Student: What surface does this nanobody cover on its target, an IS200/IS605 family transposase from Aeromonas caviae?

Target sequence: SRHAAYALHVHLVFITKYRKPILGDLHHASFSQCAAEVCRDFGAELKECDGEADHVHMLIEYAPTVQLSVLVISLKAVTSRRLRYDFLDLRGAYSKPVLWT

Starting nanobody: QVQLQESGGGSVQAGGSLRLSCVASGSVSRIYSVDWYRQAPGKQRELVAGINRDGSTYYGDFVKGRFTISRDNAKNTVYLQMDSLKPEDTAVYYCAAFVVSRGTPPYDYWGHGTQVTVSS

Co-folded model of the target and the binder:
């Protein structure tokens, strides 16, 4: 039917610029909290969030009405900003204000 | 659209204090964070302090406990309390709002700036 409710899922991987292995446990915890907040703002839900020193992997559940490209850009912008401002070691890792490829 | 109005700048002797205010209007519910930056003549603009929507705060390395950022949500106003001012704090101070919404990429809105001058 036209009004059937259902959820979509996406796997997103954010890779650090130049694949630098700069992400520790505290960075991953902060990322996860921040990403969950952004997802909620979009009416989406962060189901899984893990990764290694050079990347973060997310499983996100979202409604078909969500503009995925805007969600992805917003996740990148917000998490890059939050991590760089909250952690001095990440602030110095790059000459420009970017974190992800 | 978000508009920001800074106030509270002025001249003060070294060791003195000033309180800057940033009043936000427009689509204020979409503001994710409000920051203070400063720019001295011939220098790059640098982060002074910021406050996230959830209330957590962050500071530029040079602040070293001398400045405090705070917020009054009822007035849509963010404050920067600057204590123990030094001549090197002389700069134009700008308020910036980082806006996140579902339909457009994130965007920064900037105020016009307020001059702070600290004399020795």
């Amino acid at each position: 039917s036209r009004h059937a409710a259902y959820a979509l899922h996406v796997h997103l991987v954010f890779i650090t610029k130049y694949r630098k292995p700069i992400l520790g446990d505290l960075h991953h915890a902060s990322f996860s909290q921040c990403a969950a907040e952004v997802c909620r703002d979009f009416g989406a839900e962060l189901k899984e969030c893990d990764g290694e020193a050079d990347h973060v992997h997310m499983l996100i559940e979202y409604a078909p009405t969500v503009q995925l490209s805007v969600l992805v850009i917003s996740l990148k912008a917000v998490t890059s900003r939050r991590l760089r401002y909250d952690f001095l070691d990440l602030r110095g890792a790059y000459s420009k204000p970017v974190l992800w490829t | 659209q978000v508009q920001l109005q800074e106030s509270g700048g002025g001249s003060v002797q070294a060791g003195g204090s000033l309180r800057l205010s940033c009043v936000a209007s427009g689509s204020v519910s979409r503001i994710y964070s409000v920051d203070w930056y400063r720019q001295a003549p011939g220098k790059q603009r640098e982060l002074v302090a910021g406050i996230n929507r959830d209330g957590s705060t962050y500071y530029g390395d040079f602040v070293k406990g001398r400045f405090t950022i705070s917020r009054d949500n009822a007035k849509n106003t963010v404050y920067l309390q600057m204590d123990s001012l030094k001549p090197e704090d002389t700069a134009v101070y700008y308020c910036a709002a980082f806006v996140v919404s579902r339909g457009t990429p994130p965007y920064d809105y900037w105020g016009h700036g307020t001059q702070v001058t600290v004399s020795s």

Tutor: A mostly helical face, with acidic Glu37 and Asp41, basic Arg81 and Arg82, and nonpolar or aromatic Phe42, Ala77, Val78 and Tyr85. Numbering is sequential along each chain, not an antibody scheme. All structures and binding effects here are computed and would need experiments to confirm them.

Student: What does p.Gly103Thr do in the binder's CDR3?

Tutor: Gly103 only grazes the target's Gln67 and Val70. Predicted binding is stronger, and this becomes the baseline. Threonine adds no firm contact, but binder Asp54 no longer sits close to the like-charged target Glu37. Threonine may also restrict the loop's flexibility.

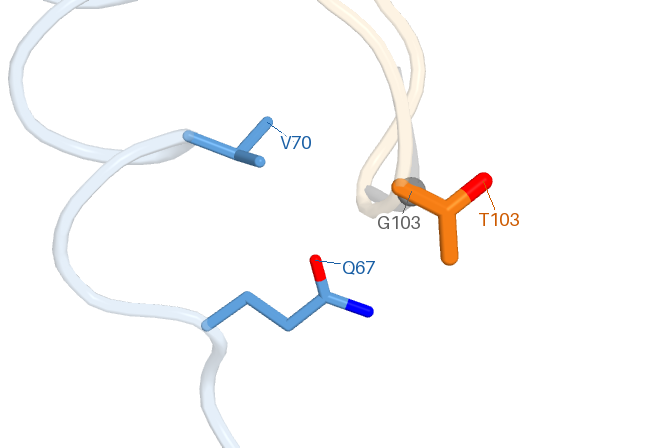
The p.Gly103Thr site with target Gln67 and Val70; close-ups show old side chains in gray, new ones in orange and target residues in blue. Dashes in these pictures mark polar contacts in a single prediction; the discussion ignores those that don't recur across predictions.

Student: And p.Phe98Ile, in the same loop?

Tutor: Phe98 rests against the target's Ala77, Val78 and Arg81. The variant ranks far worse, with no reliable placement on the target. Isoleucine is hydrophobic too, but probably cannot replace the broad, flat ring.

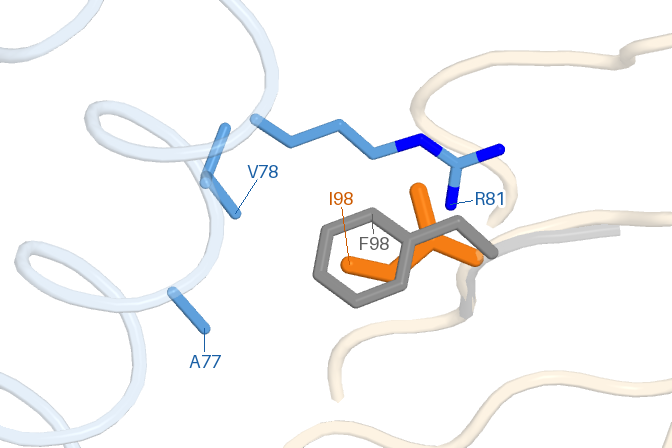
Substitution p.Phe98Ile with target Ala77, Val78 and Arg81.

Student: What about p.Tyr32Trp in CDR1?

Tutor: Tyr32 lies against target Val38 and Val78 and hydrogen-bonds to Asp41. Computed binding is essentially unchanged, so the baseline stays. Tryptophan loses that bond but packs against all these residues and Glu37, perhaps an even trade.

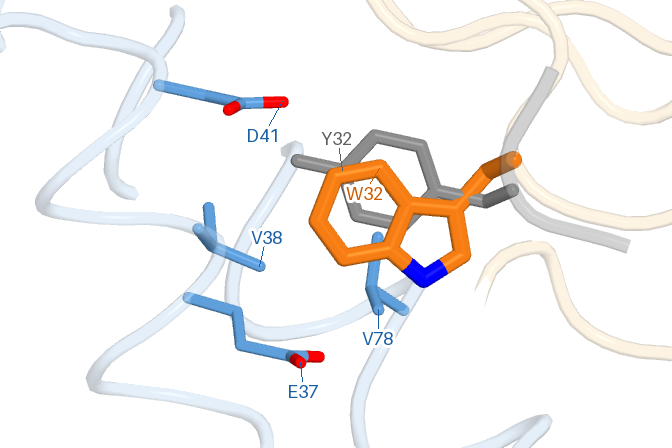
Substitution p.Tyr32Trp with target Glu37, Val38, Asp41 and Val78.

Student: How does p.Asp108Arg fare?

Tutor: Asp108, in CDR3, forms a salt bridge with the target's Arg81. Computed binding goes down. The new arginine puts positive charge beside Arg81, so repulsion is the likely cause.

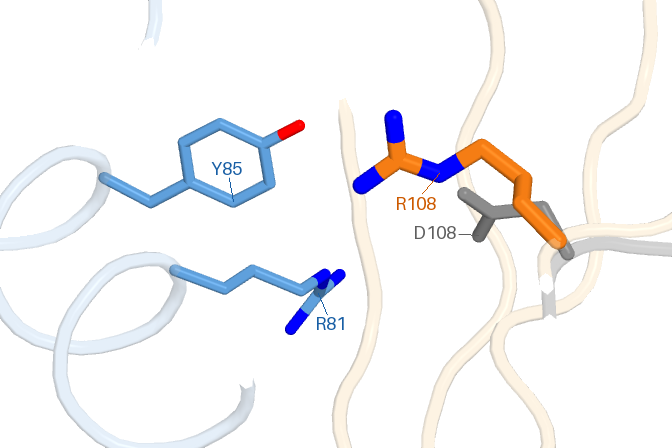
Substitution p.Asp108Arg with target Arg81 and Tyr85.

Student: And p.Asp54Glu in CDR2?

Tutor: Asp54 pairs with the charge of target Arg82. Predicted binding is weaker. Glutamate loses the salt bridge and sits near the target's acidic Glu37, while binder contacts around target Tyr85 rearrange. The charge is the same, so the extra reach seems to be the trouble.

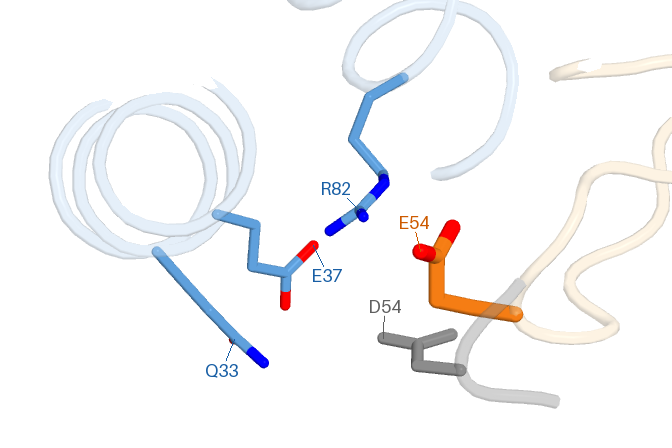
Substitution p.Asp54Glu with target Gln33, Glu37 and Arg82.

Student: What happens with p.Phe98Arg?

Tutor: This again replaces the ring lying on target Ala77, Val78 and Arg81. It is predicted to be very harmful, and no dependable complex emerges. Arginine would bring charge to a nonpolar patch beside Arg81, but since isoleucine also fares badly, losing the ring may be explanation enough.

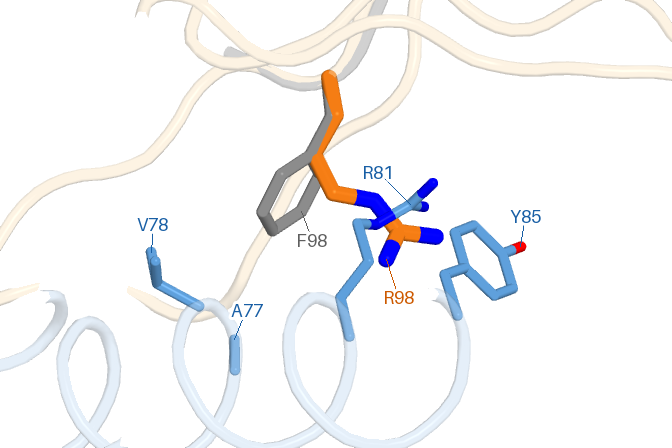
The p.Phe98Arg variant laid onto the earlier design's pose, with target Ala77, Val78, Arg81 and Tyr85.

Student: What of p.Tyr58Thr in CDR2?

Tutor: Tyr58 leans on the target's Tyr85. The variant ranks about level and is not kept. Threonine still touches Tyr85 and adds a hydrogen bond to target Arg91, though some neighbouring contacts are lost. A ring appears optional here.

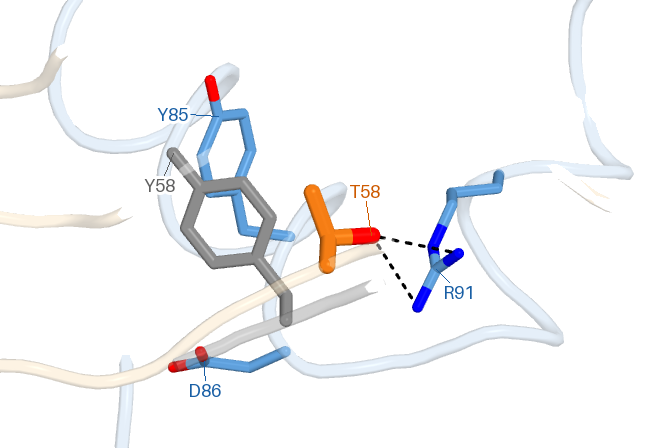
Substitution p.Tyr58Thr with target Tyr85, Asp86 and Arg91.

Student: And p.Asp35Phe in CDR1?

Tutor: Asp35 makes a salt bridge to target Arg81. The substitution is predicted to be harmless, with no gain to carry forward. Phenylalanine packs against target Tyr85 instead, which may offset the lost charge pair.

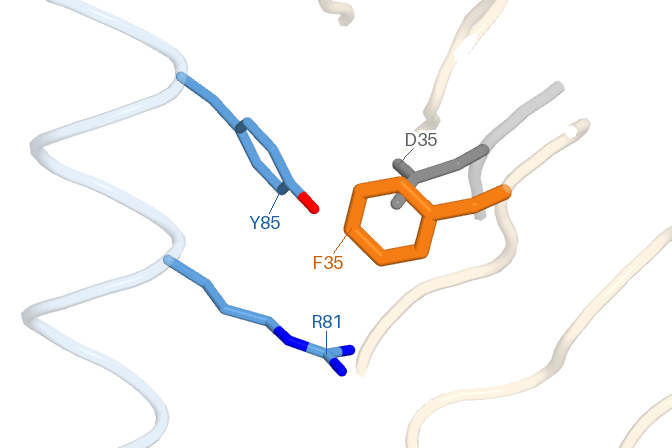
Substitution p.Asp35Phe with target Arg81 and Tyr85.

Student: What does p.Arg102Tyr do?

Tutor: Arg102, in CDR3, hydrogen-bonds to the backbone of target Asp41 and lies against Phe42. Computed binding drops sharply. Tyrosine keeps both interactions, so the local contacts do not explain it. Losing positive charge near Asp41 may matter, as may binder Asp54 approaching target Glu37 again.

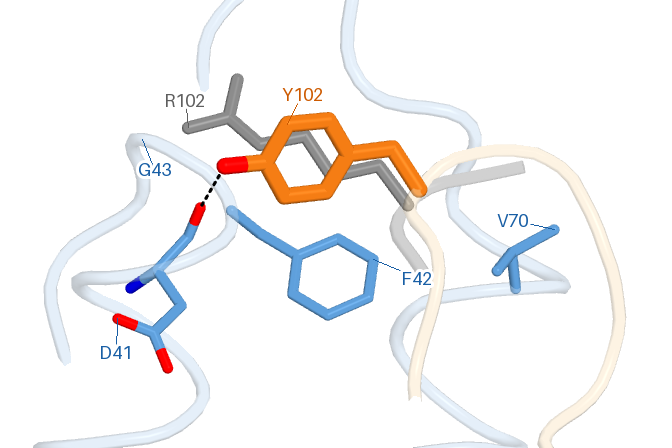
Substitution p.Arg102Tyr with target Asp41, Phe42, Gly43 and Val70.

Student: How about p.Thr103Leu?

Tutor: Thr103 just brushes target Gln67 and Val70. Predicted binding hardly moves, and threonine stays. Leucine touches them just as lightly, with binder Asp54 back near target Glu37. That weakens the charge explanation for the first step; replacing flexible glycine fits both results better.

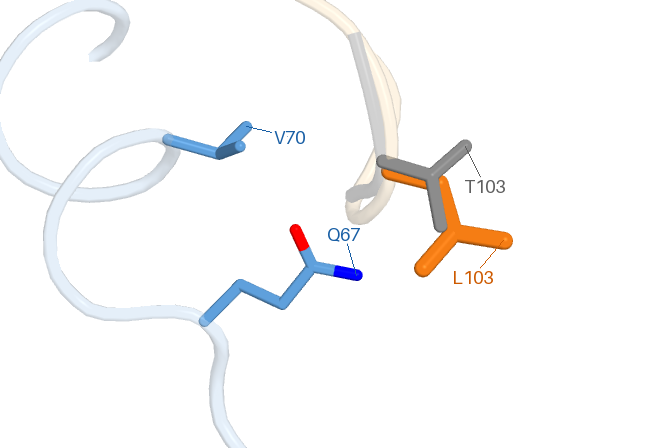
Substitution p.Thr103Leu with target Gln67 and Val70.

Student: And p.Pro106Leu?

Tutor: Pro106, in CDR3, nestles against the target's Ser74 and Ala77. Predicted binding is much weaker, and the binder's position becomes uncertain. Proline probably both shapes the loop and fits closely against these small residues, where leucine may be too bulky.

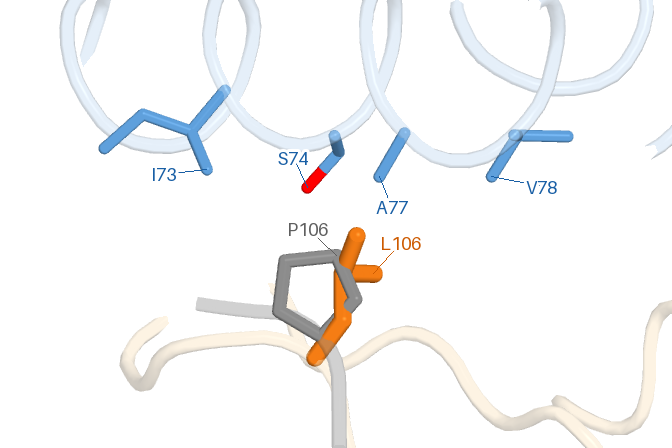
Substitution p.Pro106Leu with target Ile73, Ser74, Ala77 and Val78.

Student: What comes of p.Tyr58Asp?

Tutor: The baseline still has Tyr58 against target Tyr85. This variant ranks far worse and yields no trustworthy binding arrangement. Since threonine is tolerated, ring loss alone is an unlikely cause. A carboxylate may be costly against Tyr85 and near the target's Asp86.

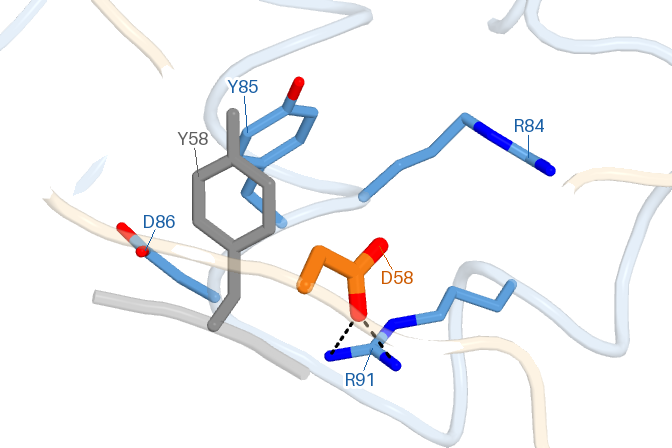
Substitution p.Tyr58Asp with target Arg84, Tyr85, Asp86 and Arg91.

Student: What about p.Asn52Tyr in CDR2?

Tutor: Asn52 contacts target Arg82 and hydrogen-bonds to Asp86. Computed binding goes up greatly, making this the new baseline. Tyrosine retains a hydrogen bond to Asp86 and packs against both residues. Its ring likely covers more surface while its hydroxyl preserves the polar link.

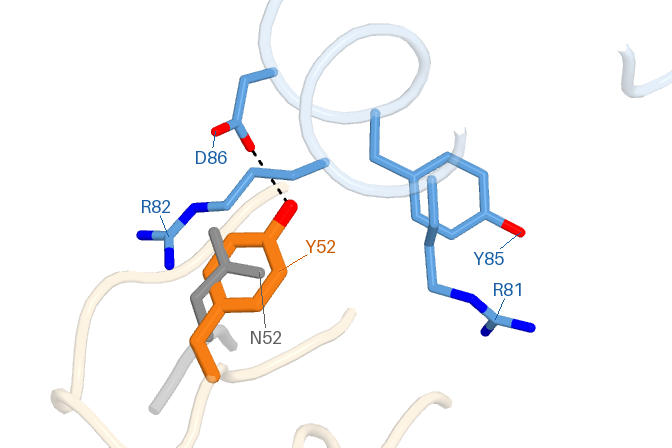
Substitution p.Asn52Tyr with target Arg81, Arg82, Tyr85 and Asp86.

Student: And p.Thr104Ser in CDR3?

Tutor: Thr104 only skims target Val70. The ranking is much the same, so it is not adopted. Serine's contact is equally faint, suggesting the methyl group contributes little.

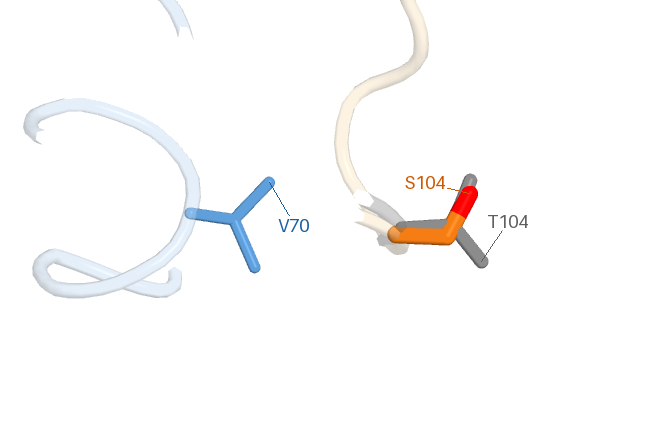
Substitution p.Thr104Ser with target Val70.

Student: What does p.Ser101Thr do?

Tutor: Ser101, also in CDR3, lightly touches target Phe42, Val70 and Ser74. Computed binding holds steady, and serine remains. Threonine stays just as peripheral, apparently finding nothing more to grip.

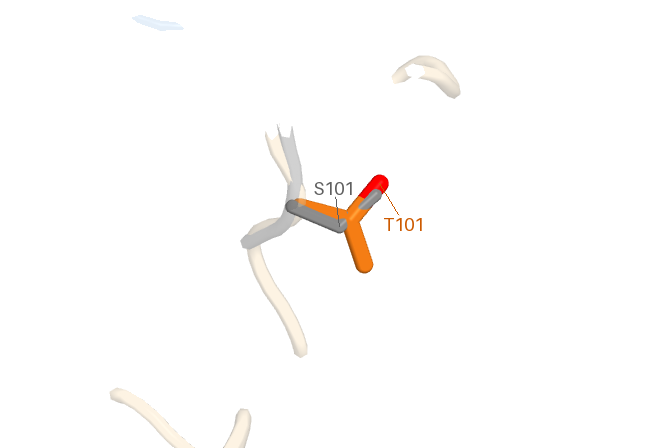
Substitution p.Ser101Thr, with no target residue close enough to draw.

Student: And p.Val34Thr in CDR1?

Tutor: Val34 has no consistent contact with the target. The change is predicted to be harmless but is not retained. Threonine makes none either, and its similar shape probably leaves the binder undisturbed.

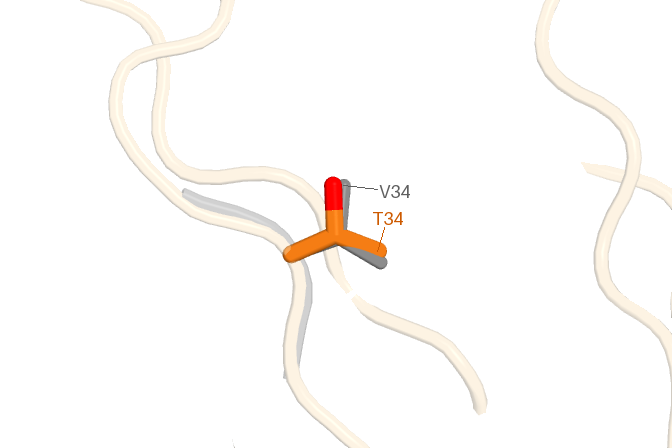
Substitution p.Val34Thr, with no target residue near enough to show.

Student: How does p.Asp108Asn fare?

Tutor: Asp108 still has its salt bridge to target Arg81. Predicted binding is about the same, leaving the baseline in place. Asparagine scarcely reaches Arg81, but binder Ser33 gains a hydrogen bond to it. The bridge seems dispensable, which points to added charge or bulk as arginine's problem here.

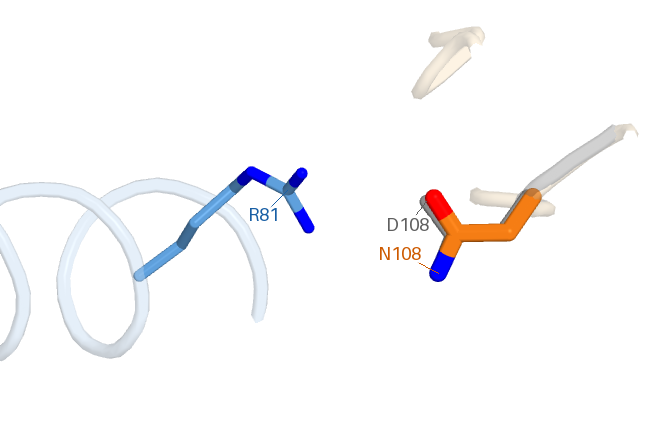
Substitution p.Asp108Asn with target Arg81.

Student: And p.Tyr52Asp?

Tutor: Tyr52 packs against target Arg82 and Asp86, hydrogen-bonding to the latter. Computed binding goes down steeply. Aspartate gains a salt bridge to Arg82 but gives up the packing and the Asp86 bond. Binder Arg53 also loses its bridge to target Glu37, and Ser56 its bond to Arg82. The new charge pair apparently cannot repay those losses.

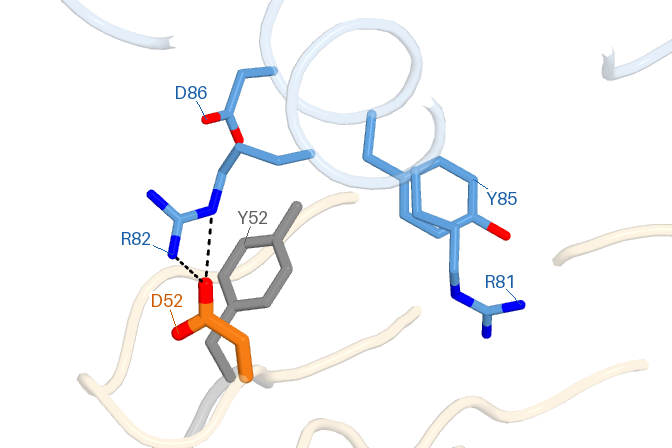
Substitution p.Tyr52Asp with target Arg81, Arg82, Tyr85 and Asp86.

Student: Which design is best overall?

Tutor: The one carrying p.Gly103Thr and p.Asn52Tyr. It ranks far better than the start, with a confidently predicted interface.

Final nanobody: QVQLQESGGGSVQAGGSLRLSCVASGSVSRIYSVDWYRQAPGKQRELVAGIYRDGSTYYGDFVKGRFTISRDNAKNTVYLQMDSLKPEDTAVYYCAAFVVSRTTPPYDYWGHGTQVTVSS

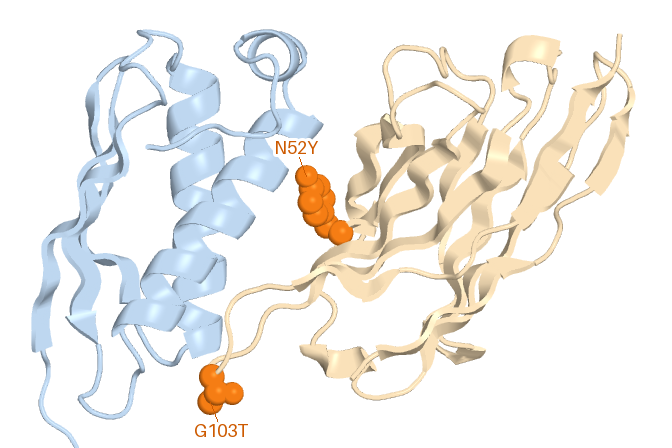
The final complex, with the target pale blue, the binder pale orange and side chains that differ from the start as orange spheres.

Student: So what does this target want from a binder?

Tutor: The predictions favor a ring at binder position 98 over target Ala77, Val78 and Arg81, proline at 106 against Ser74 and Ala77, and tyrosine at 52 across Arg82 and Asp86. They also favor arginine at 102 beside Asp41 and Phe42, a short acid at 54 facing Arg82, and threonine or leucine over glycine at 103.

Binder positions 32, 34, 35, 101 and 104 tolerate the substitutions tried, and the salt bridges from 35 and 108 to target Arg81 can each be given up singly. The predictions argue against aspartate at 52 or 58, glutamate at 54, arginine at 108, and giving up the binder's Phe98, Arg102 or Pro106.